Nanobody design against the Fe-S cluster assembly protein IscA

The chemical problem at this site on IscA, an iron-binding protein from Actinomycetes, is a mixed surface. Strands offer backbone hydrogen-bonding groups, leucines, valines and prolines offer nonpolar contact, and glutamates and arginines lie among them. A binder has to cover the greasy parts without leaving buried polar groups unpaired.

Target sequence: MLTIEPAAARAIVDLVASEGAAPEGGLRVQALAGSSPEQPMVTVSVSPSATEIDTVFVDEDTAARVFVDQATADVVDGRTLSLEEREPPRFAVR

Starting nanobody (VHH): QVQLVESGGGLAKPGGSLRLSCVATGTDISSFVMGWYRQAPGKDRELVAEISFSRYKSYADSVKGRFTISRDDAKNAVYLQMSDLKSEDTAVYYCNIEPWAYIEPNRRGYDYWGQGTRVTVSS

The two are predicted to dock like this:
């Protein structure tokens, strides 16, 4: 279970729309090379759709979608996706 | 492994222009914040400009209106167009790549730098 905070959910909806990927698109969270359970590393990108093997998290209020593959699903389980306010903003998995 | 190669530095006169390029290999830059930093002699490295996907751009106050950052994801490259150059712009300019996201506790995870390209502005 990945919790999506409201600011992150709104940012996802805006990013998906600005990239032309609405309504089925979402934010993909991916493990980076060198990531491990002991020292996880991730990035994000906009994806136009989930794959058949993705785990999909959906924010109930906004319908924002987050896609993760099997390698990333265990890494983000039980965590919260938030938006760190800075310029430019960053996503944080807490 | 990720490598960043800067180019385009050189000698310019005040009021002149230069265009810096940074080409990445070993990763696709489309999911990353790309940045330009500079280090003048005797000073700390400072942020000049950053760009992310969706065209979010940020500039240091000292370069606003004079420098423009851009990216070409198809060429896996980021650029810094420098105009109205001043002597205080003299520095080694470094390209940087970092993810659009992090996962606690590792806030600095994936963070690579180029070797730099020298810009000298003198009359």
């Amino acid at each position: 279970m990945l919790t999506i905070e409201p600011a992150a959910a709104r940012a996802i909806v805006d990013l998906v729309a600005s990239e032309g990927a609405a309504p089925e698109g979402g934010l993909r969270v991916q493990a980076l090379a060198g990531s491990s359970p002991e020292q996880p590393m991730v990035t994000v990108s906009v994806s136009p759709s989930a794959t058949e093997i993705d785990t999909v998290f959906v924010d109930e209020d906004t319908a924002a979608r987050v896609f993760v593959d099997q390698a990333t699903a265990d890494v983000v389980d039980g965590r919260t996706l938030s938006l760190e306010e800075r310029e430019p903003p960053r996503f944080a998995v807490r | 492994q990720v490598q960043l190669v800067e180019s385009g530095g050189g000698l310019a006169k005040p009021g002149g222009s230069l265009r810096l390029s940074c080409v990445a290999t070993g990763t696709d830059i489309s999911s990353f914040v790309m940045g330009w930093y500079r280090q003048a002699p005797g000073k700390d490295r400072e942020l000049v400009a950053e760009i992310s996907f969706s065209r979010y751009k940020s500039y240091a106050d000292s370069v606003k209106g004079r420098f423009t950052i851009s990216r070409d994801d198809a060429k896996n490259a980021v650029y810094l167009q420098m105009s109205d150059l001043k002597s205080e712009d003299t520095a080694v300019y470094y390209c940087n790549i970092e993810p659009w996201a992090y996962i606690e506790p590792n806030r600095r995870g994936y963070d690579y730098w180029g070797q730099g390209t020298r810009v000298t502005v003198s009359s």

All structures and outcomes here come from computational prediction, and none has been checked by experiment. Numbering runs sequentially along each chain, with no antibody scheme applied. Target residues are labelled as such, and all others belong to the binder. Each mutant is built on and compared with the working design, the best one so far.

At the start, CDR3 runs along the target strand that carries F91 to V93, pairing backbone with backbone. CDR1 meets target L32 and T43, and CDR2 reaches target L15, V46 and P88.

Mutant 1. Against the target, the S31->G/S52->A form is predicted to perform better than the starting design. In CDR1, G31 gives up serine's packing against target T43 but keeps the backbone hydrogen bond to it. In CDR2, A52 rests on target P88, which serine only grazed, and Y56 gains contact with target P89. A methyl group plausibly suits the proline ring better than a hydroxyl, though neither swap is tested alone. Both enter the working design.

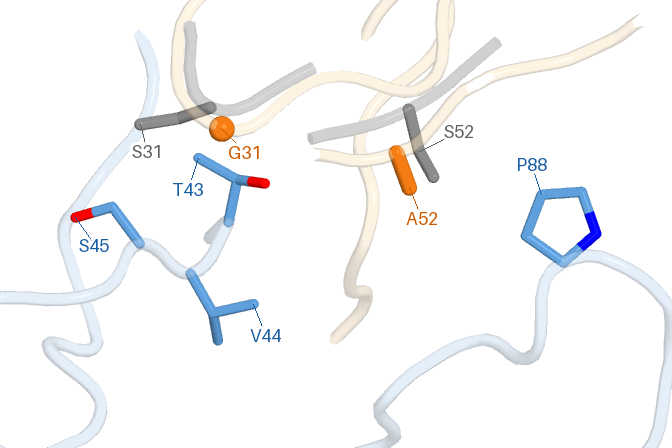
S31->G/S52->A near target T43 and P88, with old side chains in gray, new ones in orange and target residues in blue. These views use one predicted model apiece and draw its polar contacts as dashes; the text counts only contacts that most of the models share.

Mutant 2. With E98->D/Y110->T, both in CDR3, predicted binding suffers. D98 preserves the salt bridge to target R90, but T110 loses the tyrosine's contact with target L32 and only brushes target M41. P99 also leaves target L32, and the backbone bond from W100 to target T43 goes. Uncovering the leucine may be the cost, although the shorter acid could contribute. The pair is dropped.

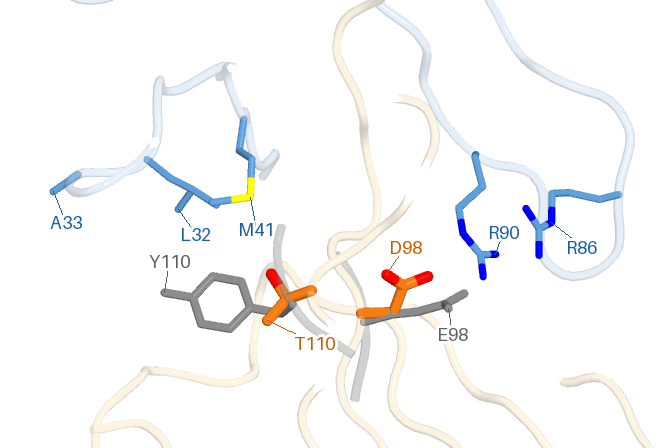
E98->D/Y110->T with target L32, M41 and R90.

Mutant 3. Per the model, I103->Q probably lowers affinity for the target sharply. This CDR3 isoleucine nestles among target P40, M41, V42, R79 and V93. Glutamine hydrogen-bonds to target R79 and the backbone of target P40, but of those packing partners it keeps only the proline. The backbone bonds from G31 and W100 to target T43 also disappear. Polar bonds apparently cannot replace nonpolar filling here, and I103 stays.

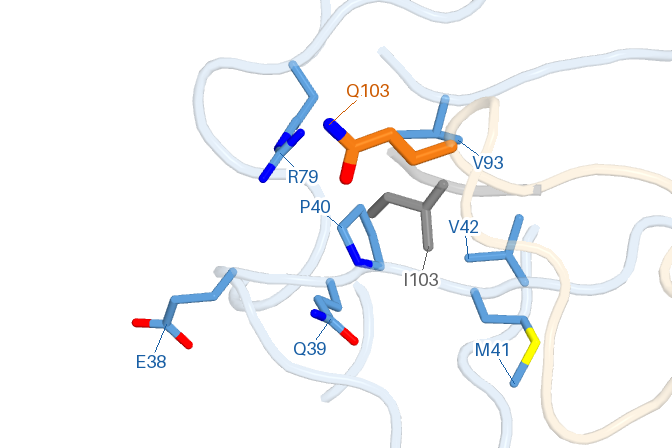
I103->Q with target P40, M41, V42, R79 and V93.

Mutant 4. Y102->F, in CDR3, seems not to matter for predicted binding. Removing the hydroxyl ends a hydrogen bond to target E84. The ring still lies against target E84 and A92, adds contact with target R90, and keeps its backbone paired with target F91 and V93. The hydroxyl therefore looks dispensable, but with nothing gained, tyrosine remains.

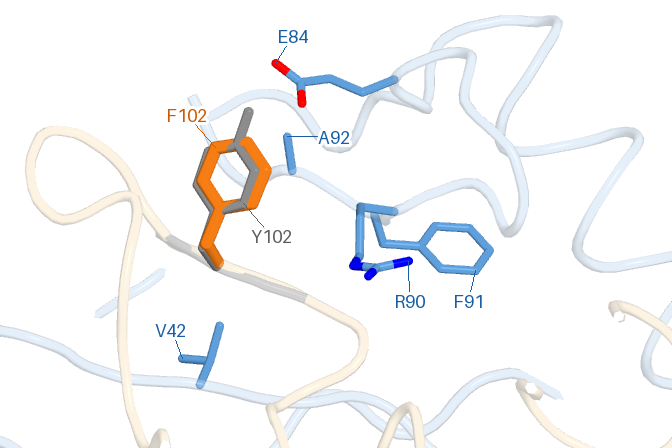
Y102->F with target E84, R90, F91 and A92.

Mutant 5. The swaps F53->W/I103->P make the binder's modelled hold on the target far looser. F53, in CDR2, had touched target L15, E19, S45 and V46, and I103 had filled its nonpolar niche. The mutant cannot be placed reliably, so there are no new contacts to read. Proline could distort the paired stretch of CDR3 and tryptophan could crowd its surroundings, but the blame cannot be divided. Neither is kept.

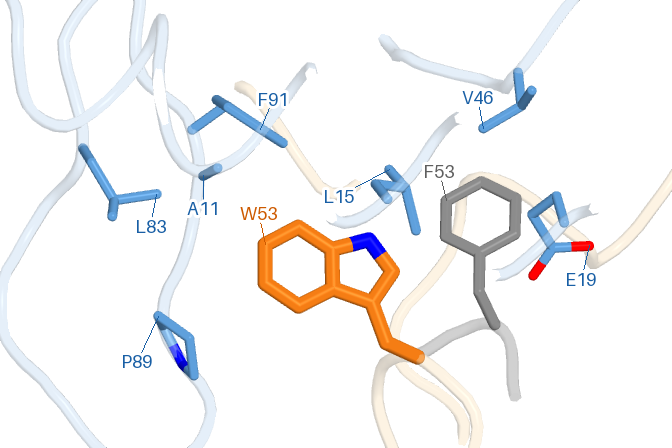
F53->W with target L15, E19, V46 and F91.

Mutant 6. Computed affinity following Y102->H turns out essentially unchanged. Histidine retains the hydrogen bond to target E84, the contact with target A92 and the backbone pairing, while packing less against the glutamate. As with phenylalanine, the ring changes and the backbone bonds persist, suggesting that they matter more than the choice of ring. Y102 stays.

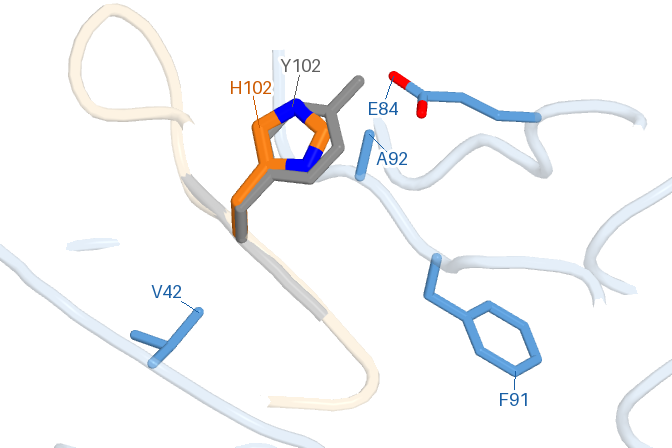
Y102->H with target E84, F91 and A92.

Mutant 7. The N106->V form is predicted to perform worse than the working design. This CDR3 asparagine only skims target P40 and M41, and valine makes no lasting contact. The losses are elsewhere: P99 leaves target L32, while W100 loses its backbone bond to target T43 and A101 its contact there. A beta-branched residue may alter the loop's shape, which would make the effect indirect. The swap is discarded.

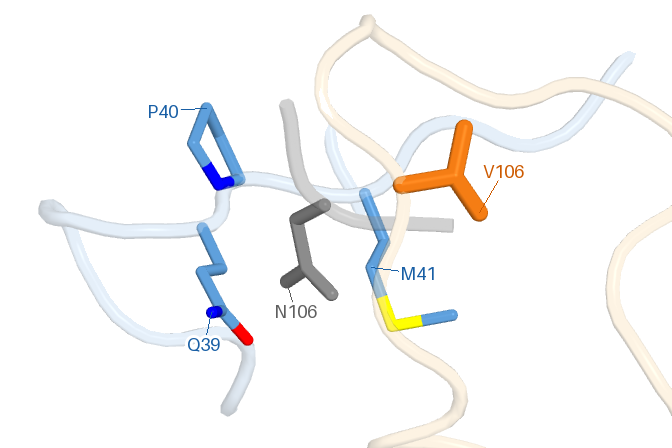
N106->V with target Q39, P40 and M41.

Mutant 8. On making W100->E, modelled binding suffers badly. The CDR3 tryptophan lies against target L15, V44, R90 and F91 and hydrogen-bonds to the backbone of target P89. With glutamate, no dependable arrangement of the complex emerges. A likely reason is the cost of burying a negative charge among nonpolar side chains and backbone carbonyls. W100 is retained.

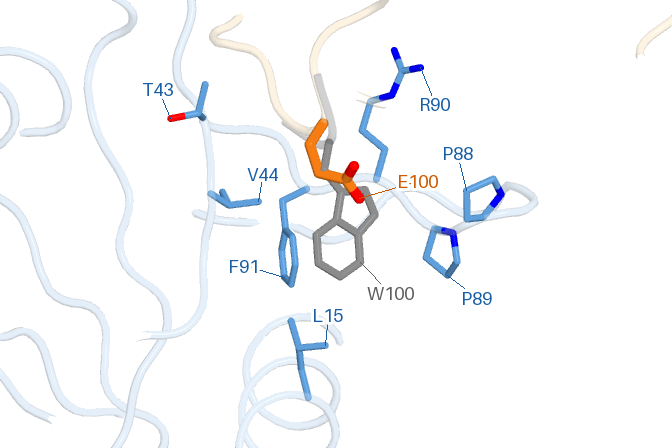
W100->E with target L15, V44, P89, R90 and F91.

Mutant 9. Per the model, I103->E probably cuts affinity steeply. Glutamate makes no stable target contact, abandoning the whole niche even though target R79 could offer a countercharge. The binder shifts, with G31, W100 and A101 losing interactions with target T43, and a new salt bridge from E50 to target R86 does not compensate. As with glutamine, a polar group seems ill suited here, so I103 remains.

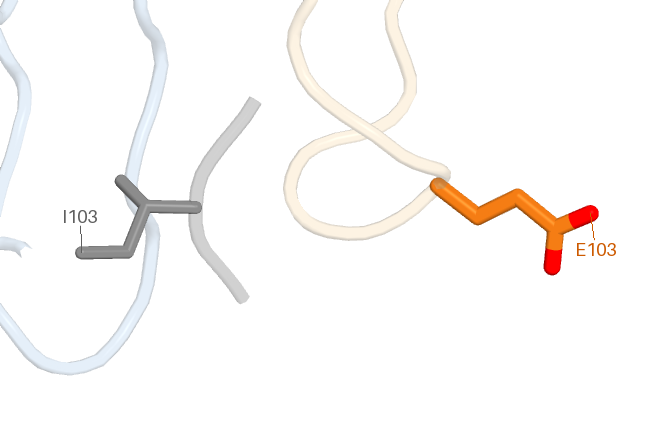
I103->E with the old binder laid onto the new pose, and no target residue near enough to draw.

Mutant 10. S54->N, in CDR2, appears to make no difference to predicted binding. Serine is only just in reach of target E19, and asparagine finds no consistent partner. F53 loses contact with target S45 at no evident cost. The position seems peripheral in this pose, and serine is kept.

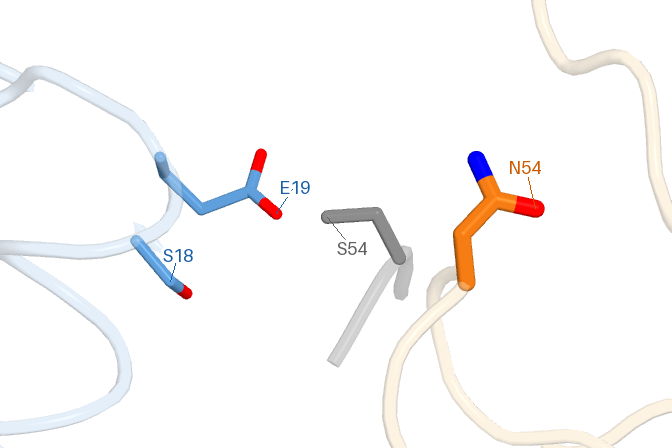
S54->N with target S18 and E19.

Mutant 11. The swap W100->N makes the modelled hold on the target tighter. Asparagine surrenders much of tryptophan's packing, but still touches target V44, now hydrogen-bonds to its backbone, and preserves the pairing with target F91. F53 leaves target S45 and V46 for target F91, F32 reaches target T43 as G31 loses its bond there, and E98 adds a salt bridge to target R86. A small neutral amide may satisfy the strand without glutamate's charge, while freeing room for F53. This becomes the working design.

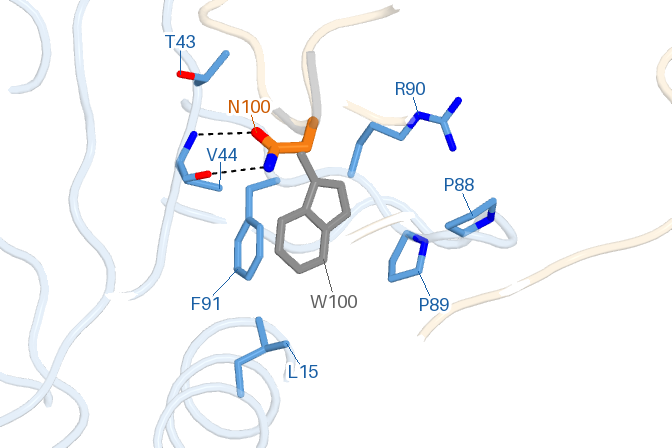
W100->N with target L15, T43, V44 and F91.

Mutant 12. Predicted affinity following F53->Y/Y56->H, both in CDR2, turns out much lower. Y53 keeps target V44 and picks up S45 but loses target L15 and F91. Where Y56 covered target L15, P88 and P89, histidine reaches only target P88. The salt bridge from E50 to target R90 also breaks. Reduced cover of the leucine and prolines is a plausible cause, though this mutant cannot separate the swaps. It is set aside.

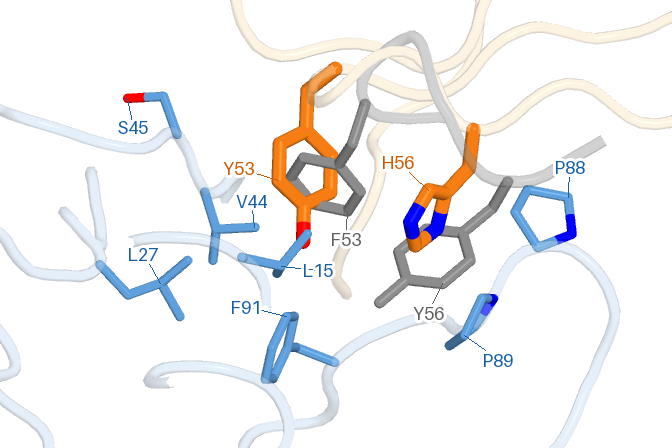
F53->Y/Y56->H with target L15, V44, P88, P89 and F91.

Mutant 13. The N100->R/I103->F form is expected to perform far worse than the working design. R100 keeps the pairing with target F91 and gains a backbone bond to target T43, but loses asparagine's bond to target V44. F103 retains isoleucine's partners and adds target M41 and V75, while E98 loses its bridge to target R86. The contacts do not explain so large a fall, although an awkward charge or an oversized ring might. Both swaps are dropped.

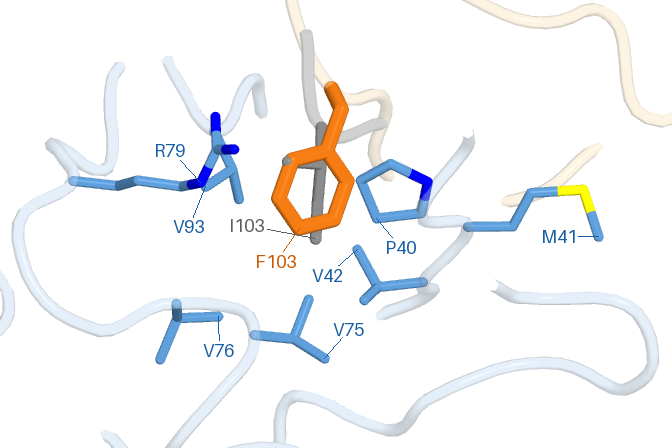
I103->F with target P40, M41, V42, V75, R79 and V93.

Mutant 14. With Y56->H alone, computed binding suffers heavily. Histidine holds none of tyrosine's contacts with target L15, P88 and P89, and E50 also comes away from target P88. The larger, less polar ring appears to cover this patch better. This swap alone could account for the result of mutant 12, and Y56 stays.

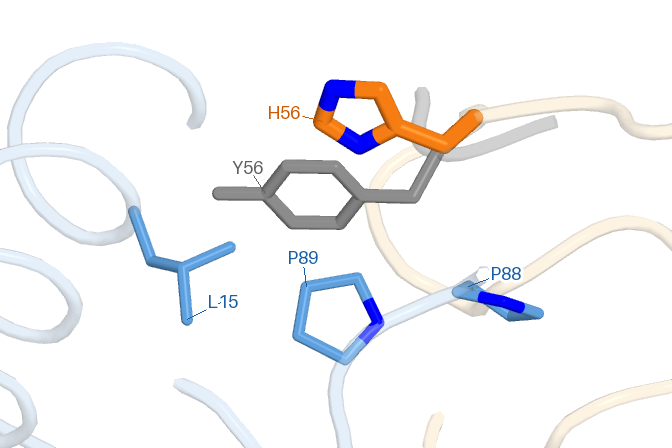
Y56->H with target L15, P88 and P89.

Mutant 15. Per the model, F53->Y/R108->G probably boosts affinity. Y53 keeps target L15, exchanges target V44 and F91 for P89, and hydrogen-bonds to that proline's backbone. In CDR3, G108 makes no regular contact but removes a positive charge that sat near target R86. S54 now hydrogen-bonds to target E19 and G31 regains its bond to target T43, although E50 loses target P88 and R90. The new bonds and the relief of repulsion may both help, and both swaps join the working design.

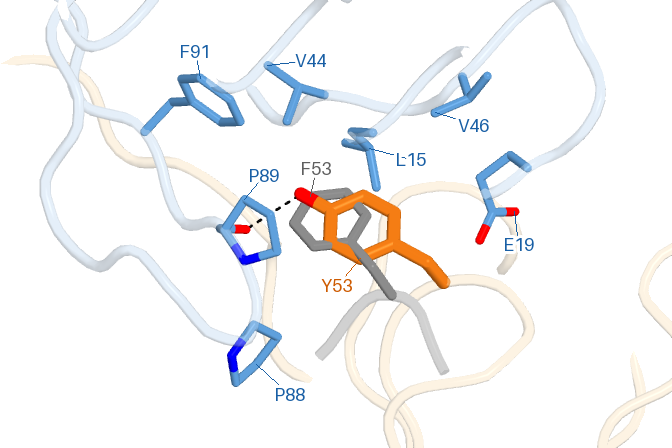
F53->Y with target L15, V44, P89 and F91.

Mutant 16. R55->I/Y56->H, in CDR2, seems to hurt predicted binding. R55 is at the fringe of target S18 and E19, and isoleucine only grazes the serine. H56 keeps tyrosine's contact with target P88 and P89, reaches target L15 and hydrogen-bonds to target E87. These contacts do not account for the decline. Histidine may again be a poorer cover, or losing a positive charge near target E19 may matter. Neither swap is adopted.

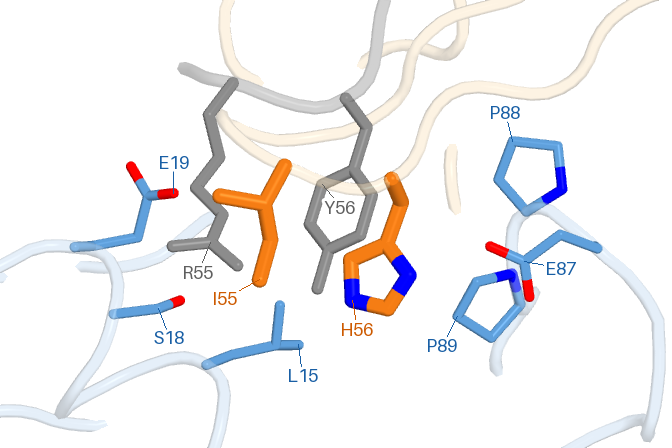
R55->I/Y56->H with target S18, E19, E87, P88 and P89.

The best design overall is mutant 15, carrying S31->G/S52->A/F53->Y/W100->N/R108->G. It is predicted to bind far better than the start, with a confidently modelled interface.

Final sequence: QVQLVESGGGLAKPGGSLRLSCVATGTDISGFVMGWYRQAPGKDRELVAEIAYSRYKSYADSVKGRFTISRDDAKNAVYLQMSDLKSEDTAVYYCNIEPNAYIEPNRGGYDYWGQGTRVTVSS

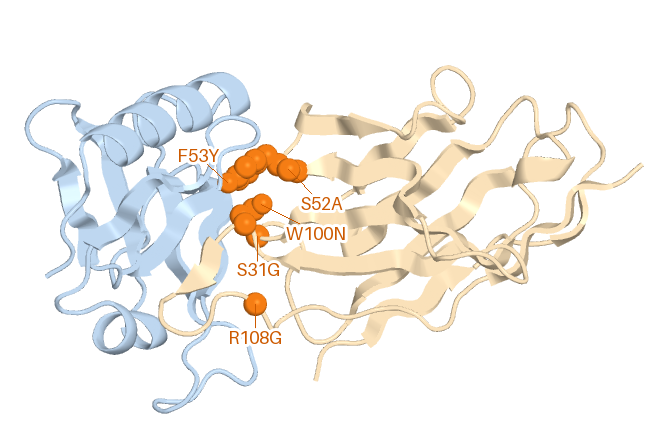
The whole final complex, with the target in pale blue, the binder in pale orange and side chains that differ from the start as orange spheres.

The predictions favor a CDR3 whose backbone, at positions 100, 102 and 104, pairs with target F91 and V93. Position 100 does best with a small neutral amide that bonds to the backbone of target V44. Position 103 prefers isoleucine in the niche around target V42 and V93, while 102 accepts tyrosine, phenylalanine or histidine. In CDR2, the favored design sets A52, Y53 and Y56 against target L15, P88 and P89, with the clearest evidence for Y56. It also keeps E98 paired with target R90, Y110 over target L32, and no positive charge at 108, though these are never tested singly.

The predictions argue against glutamate at 100, glutamine or glutamate at 103, histidine at 56 and valine at 106. Arginine at 100 and proline or phenylalanine at 103 are suspect too, but appear only alongside other swaps.